# Shaping a minibinder for a MarR family regulator

The target is a bacterial transcriptional regulator of the MarR family.

Target sequence: MVTPTSLLNLDRQLCFALYSSSLAMTKAYKPLLAELGITYPQYLVMLALWQHSPLGVGELGARLNLDSGTLTPLAKRLQVMGLIDRNRCEHDERNVEISLTAAGKLLQARAEPLPLCILQLTGLQIPQLESLTSQLKTLRDELVANTQTRATAANHSVSPNPNPTPTAEHTPGN

The starting binder is a helical miniprotein of 80 residues: SPLTQREAINLALEGFKVVGDQREKNGGKVTPQTYRDVVRVLSKYSAEQIKQVIDLIKLFFSGELTDDLVALLERRVKEL

Predicted complex (target, then binder):
């Protein structure tokens, strides 16, 4: 009889490979971003603004796939740091517009080389990087699509999930 | 001879630093001194090697710093 441990070996599981690789990537970014004085979530906000500024908060959230509860604290910290301005629209105070300051624009130059720094740390040749990225995009798209299909089916025909999920609220169906 | 990927990345990063530092001193502008500093970094490299660096940079970047660096590298290639 094959023991259960052979099926649960962390080194053989795709989910752990993804999880641990994501942690390693974040750790690789940390010293590089520390030289810029920002965190990884703050870096993502700045990336979006360096491409398009000004942006409404809603547009910025949509580009980053972040809700307002996550984005607002990030923007407030970046404003305190002098990298962005937050301005209410004259016609609608609920519509907040985010723009780069002069300091925020200058920071872009220091950040533009970061992708090469990361590429070098991965030890991958460019063709290997492109192949891996393509495979990861395919995996993500399949997981998102299949999870949405399962969630839609669960809403129409309830199938309780007896096991807890990482989101403690959800009881996955079977 | 062609640069390795590591050598091309190192040269690109050095170019970014030179141009970036000069832009910070000059309010976001490239100056004749910027080009002279870039040429000094590139002094031992062939036009073909500098083209490799240009191609690498273009794969990964857009932005004002990137555009300035590429323009200076292209100018150097034309002069060689």

The site is a mostly helical stretch of the target from Leu106 to Glu130, mixing leucines and prolines with polar side chains. Residues numbered above 100 here are always the target's, and replacements are always in the binder. Every structure and every effect on binding comes from computation, with no laboratory measurement. Each candidate is built from the current lead, initially the starting binder, and compared with it.

## Helices 3 and 1 along the target's leucines

Q: Leu56, in binder helix 3, packs against target Leu116. What does Leu56→Gln do?

A: It is expected to reduce affinity sharply and is dropped. No reliable bound arrangement emerges, probably because a polar amide is a poor partner for leucine's hydrocarbon side chain.

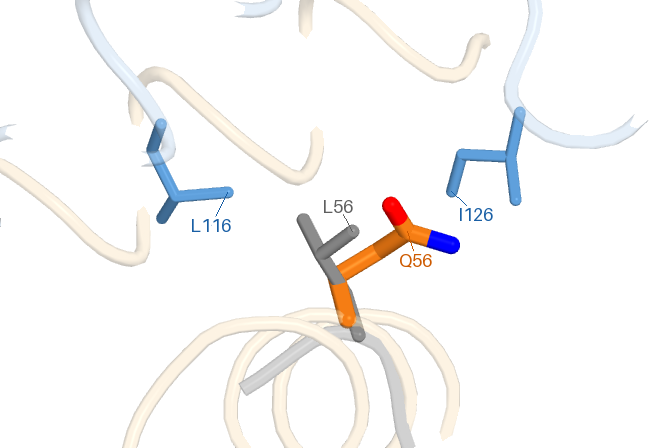
Leu56→Gln is overlaid on the earlier pose near Leu116 and Ile126, with the old side chain gray, the new one orange and target residues blue. Throughout, dashed lines are the polar contacts of just the one model drawn; the description keeps to bonds found in a majority of the models.

Q: Gln5, in helix 1, hydrogen-bonds to the backbone of target Leu124 and Ile126 and rests against Gln125 and Ile126. How does Gln5→Ile fare?

A: A large reduction in affinity is expected, so Gln5 stays. The candidate cannot be placed on the target with confidence. Isoleucine's side chain forms no hydrogen bonds, which likely leaves those backbone groups unpartnered.

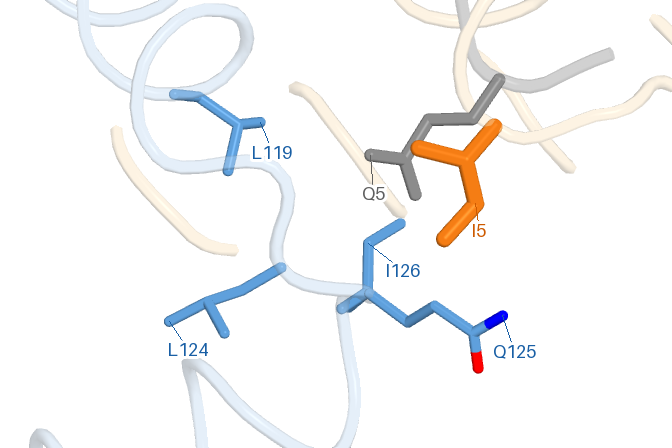
Gln5→Ile is shown with target Leu119, Leu124, Gln125 and Ile126.

Q: One helix 1 hydrogen bond links Asn10 to target Gln120. What follows from Asn10→Thr?

A: Expected affinity is about the same, and the lead stands. Threonine keeps the bond, suggesting that either small polar residue serves. Binder Glu24 also gains a salt bridge to Arg110, and Leu65 meets Pro113, without evident benefit.

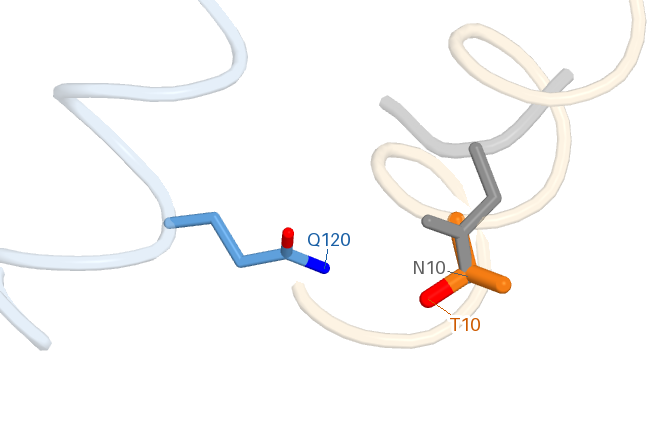
Asn10→Thr is shown beside target Gln120.

## The patch around Pro113

Q: Phe16, farther along helix 1, lies against target Pro113. What about Phe16→Ile?

A: Affinity is expected to hold level, and the replacement is not kept. Isoleucine also packs on Pro113, so an aromatic ring seems unnecessary for that contact.

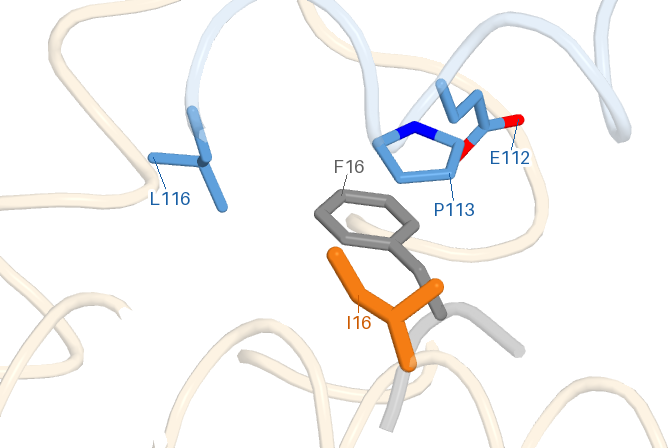
Phe16→Ile is shown with target Glu112, Pro113 and Leu116.

Q: And if the same Pro113 contact is altered by Phe16→Met?

A: This is expected to enhance affinity, and the candidate becomes the current lead. Methionine reaches both Pro113 and Leu116, while binder Leu65 gains packing on Pro113 and Thr66 on Glu112. A long, flexible nonpolar chain may adapt well to this surface.

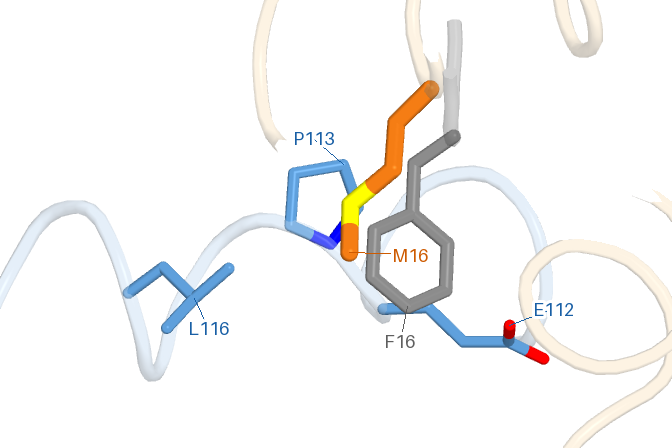
Phe16→Met is shown with target Glu112, Pro113 and Leu116.

## The loop near Glu112 and its neighbors

Q: Gly63, in the loop before binder helix 4, only grazes target Gln108 and Glu112. What comes of Gly63→Tyr?

A: The replacement is expected to reduce affinity and is set aside. Tyrosine hydrogen-bonds to Gln108 and packs on Gln108 and Glu112. However, binder Glu64 loses its backbone hydrogen bond to Glu112, and Leu65 stops packing on Glu112 and Pro113. The added side chain may distort a turn that glycine makes easily.

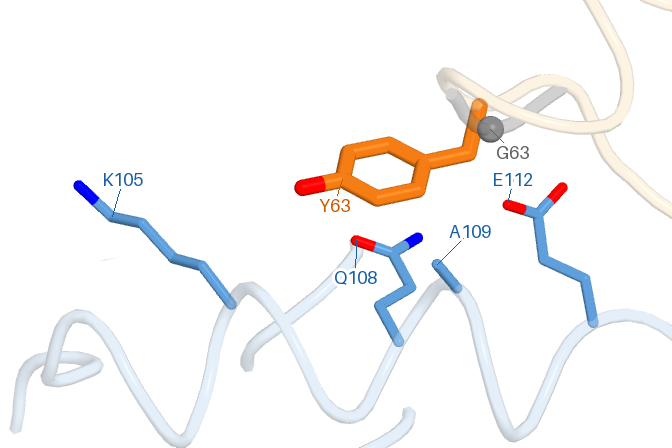
Gly63→Tyr is shown with target Lys105, Gln108, Ala109 and Glu112.

Q: Ile9 packs on target Leu116, Leu119 and Gln120, while Phe61 brushes Glu112. Leu65 sits against Ala109, Glu112 and Pro113, with a backbone hydrogen bond to Glu112. How do Ile9→Phe, Phe61→Val and Leu65→Phe perform together?

A: They are expected to reduce affinity greatly, and none is kept. Phe9 misses Leu119, and Val61 meets Leu116. Phe65 extends to Lys105 and Gln108 but gives up Pro113 and the backbone bond. The new rings may fit poorly, though no single replacement can be blamed.

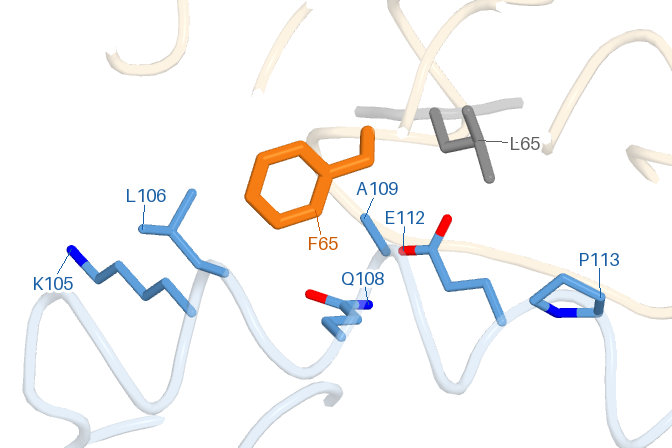
Leu65→Phe is shown with nearby target residues, including Lys105, Gln108, Ala109 and Glu112.

## Along the length of helix 1

Q: Arg6 lightly touches target Gln120, Asn10 hydrogen-bonds to it, and Glu24 skims Arg110. What happens with Arg6→Lys, Asn10→Lys and Glu24→Val?

A: Reduced affinity is expected, leaving the lead in place. Lys6 still grazes Gln120, but neither Lys10 nor Val24 makes a lasting contact. Losing the Gln120 hydrogen bond is a plausible cause, although this combination does not isolate it.

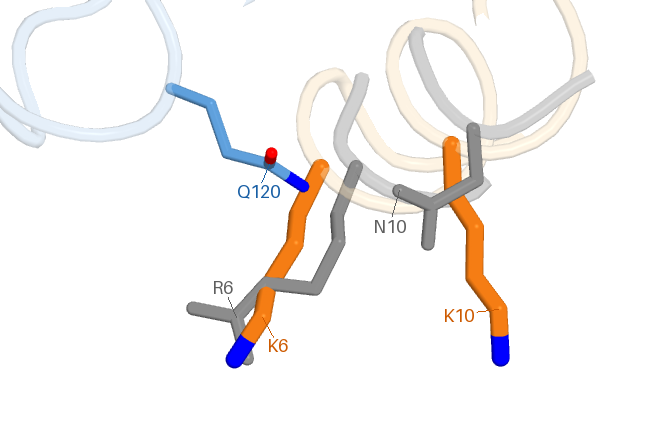
Asn10→Lys and Arg6→Lys are shown near target Gln120.

Q: Gly20 in helix 1, Gly28 in the following loop and Asp55 in helix 3 have no steady hold on the target. What do Gly20→Tyr, Gly28→Asn and Asp55→Glu bring?

A: The trio is expected to enhance affinity, and all three enter the current lead. Tyr20 packs on Ala109 and Arg110, Asn28 brushes Leu106, and Glu55 stays clear. Binder Phe60 picks up Leu129, while Leu65 loses Pro113. Tyrosine's broad ring plausibly helps by covering additional surface, but the credit belongs to the group.

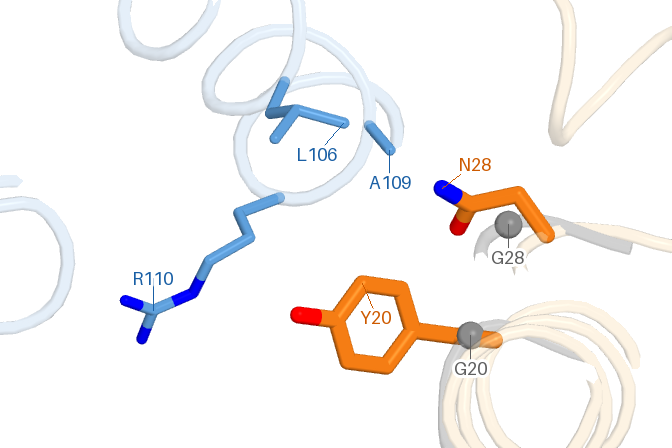
Gly20→Tyr and Gly28→Asn are shown with target Leu106, Ala109 and Arg110.

## Back at helix 3 and the loop

Q: Leu56 still rests on target Leu116. What is the effect of Leu56→Val?

A: It is expected to reduce affinity, so leucine remains. Valine makes only glancing contact with Leu116 and Ile126. Taken with the glutamine result, this suggests the position needs both nonpolar character and sufficient reach.

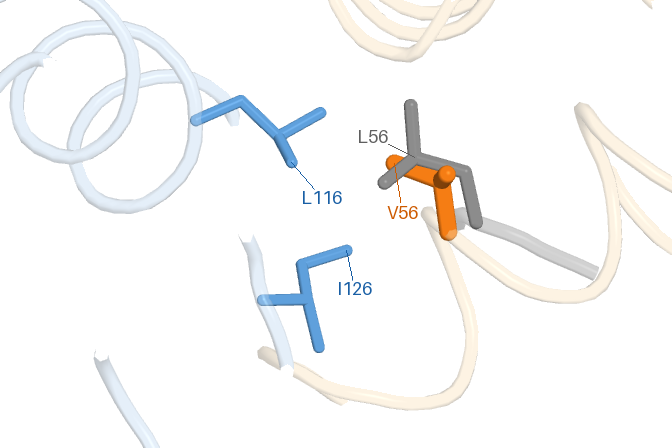
Leu56→Val is shown with target Leu116 and Ile126.

Q: With Gly63 just skirting target Gln108 and Glu112, how does Gly63→Asn turn out?

A: Expected affinity falls steeply, and glycine is retained. Asparagine hydrogen-bonds to Glu112 and packs against it, but binder Glu64 and Leu65 lose their backbone bonds to that residue, and Phe60 loses Leu129. As with tyrosine, a new contact appears to cost the loop its existing fit.

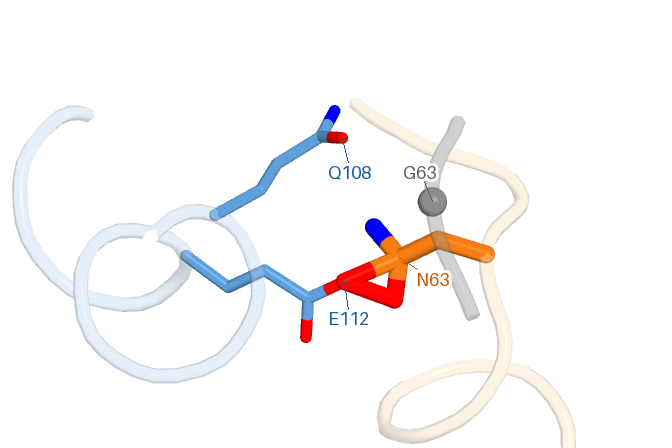
Gly63→Asn is shown with target Gln108 and Glu112.

## Side chains of helix 1

Q: Asp21 has no regular contact with the target. Does Asp21→Glu matter?

A: No appreciable change in affinity is expected, and the lead carries on. Glutamate keeps the same charge and likewise finds no target partner.

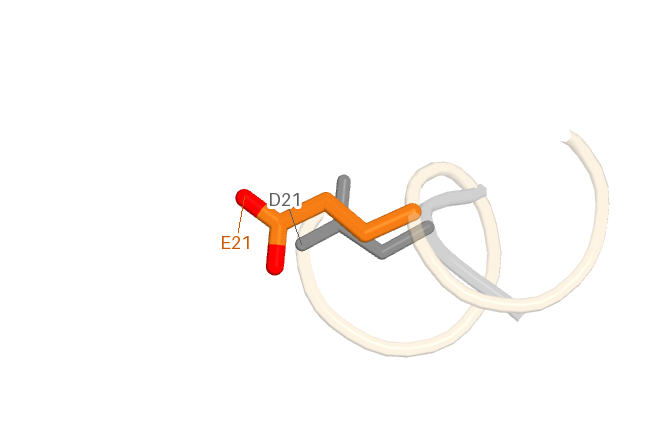
Asp21→Glu is shown with no target residue close enough to draw.

Q: Gln5 bonds to the backbone of target Leu124 and Ile126 and packs on Gln125 and Ile126. What does Gln5→Gly do?

A: This candidate is expected to reduce affinity drastically and is discarded. Again no dependable complex is predicted. Glycine and isoleucine differ greatly in size but both lack glutamine's amide, which points to its hydrogen bonds as an anchor.

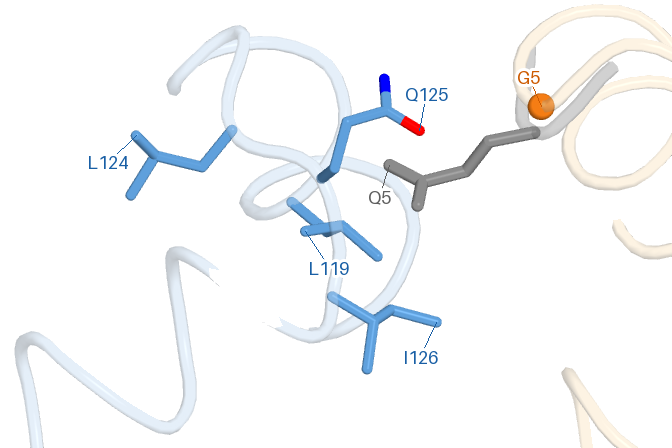
Gln5→Gly is overlaid on the earlier pose beside target Leu119, Leu124, Gln125 and Ile126.

Q: Arg6 makes only faint contact with target Gln120. What does Arg6→Lys do by itself?

A: It is expected to leave affinity essentially unchanged and is not adopted. Lysine preserves the charge and the faint contact. This suggests that the earlier triple replacement suffered at position 10 or 24, though the lead has changed since.

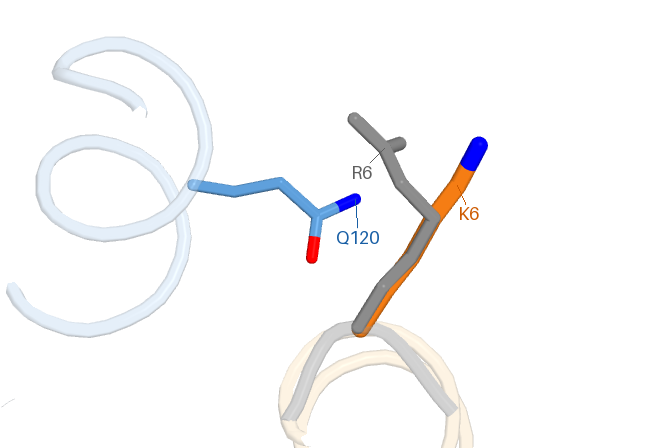
Arg6→Lys is shown near target Gln120.

## The surface from Glu112 to Leu116

Q: In the current lead, loop residue Phe61 packs against target Pro115. How does Phe61→Ser compare?

A: Enhanced affinity is expected, making this the current lead. Serine hydrogen-bonds to the backbone of Glu112, although binder Thr66 no longer packs on that residue. A small polar group that satisfies the target backbone seems to suit this spot better than a large ring.

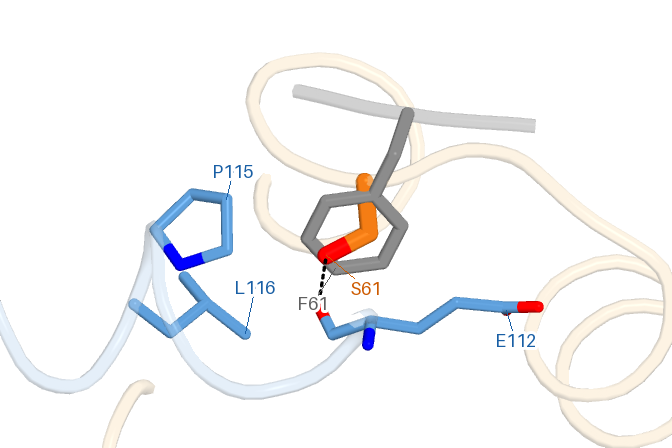
Phe61→Ser is shown with target Glu112, Pro115 and Leu116.

Q: Met16 touches target Pro113 and Leu116, whereas Asp21 and Glu24 make no steady contact. What results from Met16→Phe, Asp21→Glu and Glu24→Lys?

A: Affinity is expected to stay similar, and none is carried forward. Phe16 packs only on Pro113, Glu21 and Lys24 remain unengaged, and binder Leu65 loses packing on Glu112. The contacts do not explain why methionine's earlier advantage fails to show.

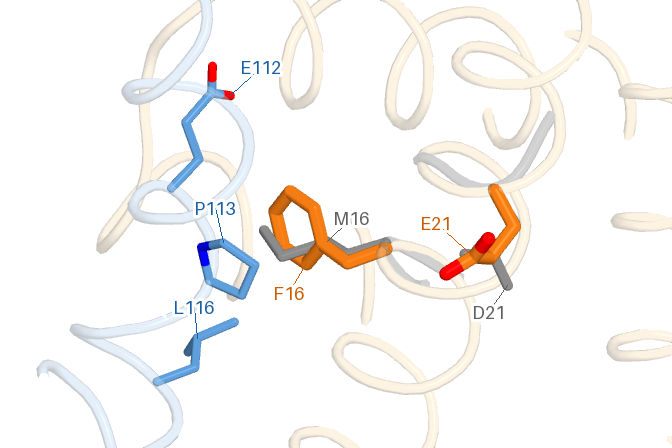
Met16→Phe and Asp21→Glu are shown with target Glu112, Pro113 and Leu116.

Q: Like Asp21, Ser43 in helix 2 has no steady target contact. What if Ser43→Lys joins Asp21→Glu and Met16→Phe, replacing the methionine that touches Pro113 and Leu116?

A: Little difference in affinity is expected, so the lead holds. Phe16 again misses Leu116, and Glu21 and Lys43 find no partner. Binder Leu13 loses packing on Pro113, and Leu65 on Glu112. Methionine's edge over phenylalanine may depend on the surrounding sequence.

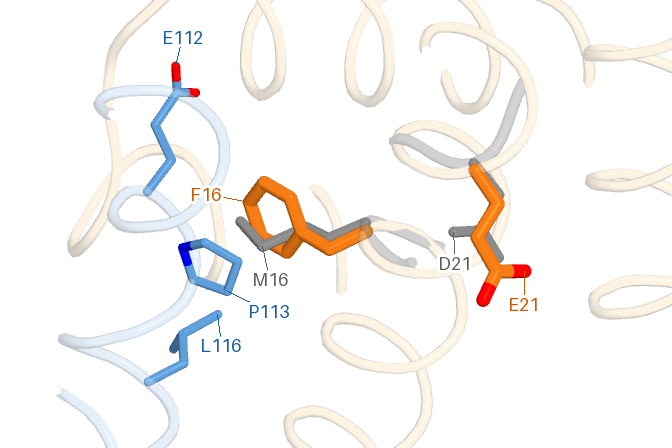
Met16→Phe and Asp21→Glu, from the candidate carrying Lys43, are shown with target Glu112, Pro113 and Leu116.

Q: What happens when Met16, spanning target Pro113 and Leu116, is changed alone by Met16→Val?

A: The expected reduction in affinity is large, and methionine stays. Valine keeps Pro113 but not Leu116, and binder Thr66 regains packing on Glu112. Phenylalanine and isoleucine also miss Leu116, so that loss cannot explain the size of the drop. Valine may simply fill too little space.

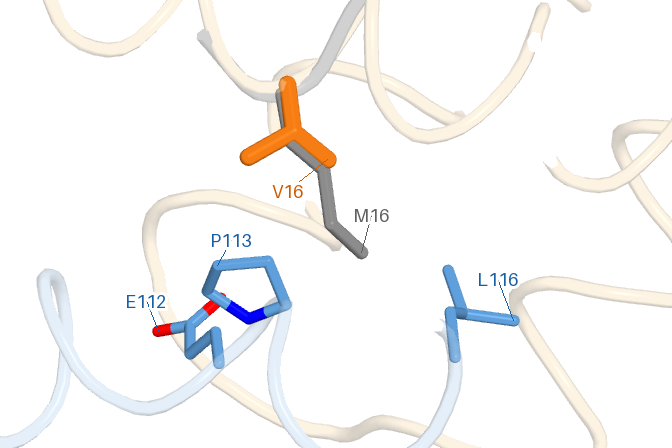
Met16→Val is shown with target Glu112, Pro113 and Leu116.

## The whole interface

The best design overall carries Phe16→Met, Gly20→Tyr, Gly28→Asn, Asp55→Glu and Phe61→Ser. Its interface is predicted with confidence, and it is expected to have much greater affinity than the starting binder.

Final sequence: SPLTQREAINLALEGMKVVYDQREKNGNKVTPQTYRDVVRVLSKYSAEQIKQVIELIKLFSSGELTDDLVALLERRVKEL

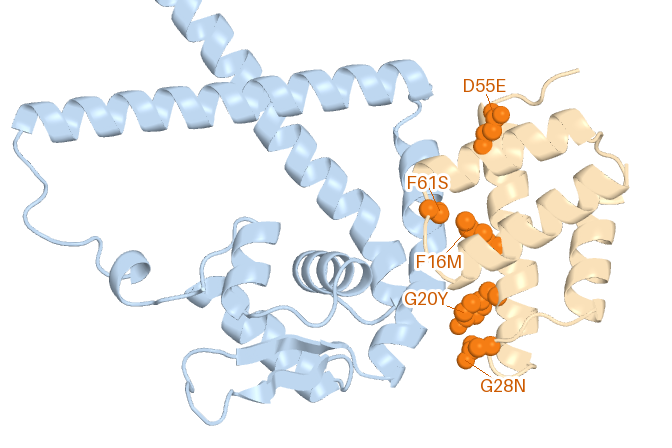
The final complex shows the target in pale blue, the binder in pale orange and the side chains that differ from the start as orange spheres.

The predictions favor a nonpolar center with hydrogen bonds on either side. Binder Ile9, Leu13, Leu56, Leu59 and Phe60 cover the target surface around Leu116, Leu119 and Ile126. Position 56 does best with leucine, and position 16 with a sizable nonpolar residue, preferably methionine. Tyr20 extends coverage to Ala109 and Arg110, though its contribution is never isolated.

On one side, the predictions favor glutamine at binder position 5 for the Leu124 and Ile126 backbone, and asparagine or threonine at 10 for Gln120. On the other, they favor serine at 61 and glycine at 63, with Glu64, Leu65 and Thr66 hydrogen-bonding to Glu112 through their backbone.

They argue against removing the amide at 5, putting valine at 16 or 56, making 56 polar, or adding a side chain at 63, where new contacts come at the expense of established ones.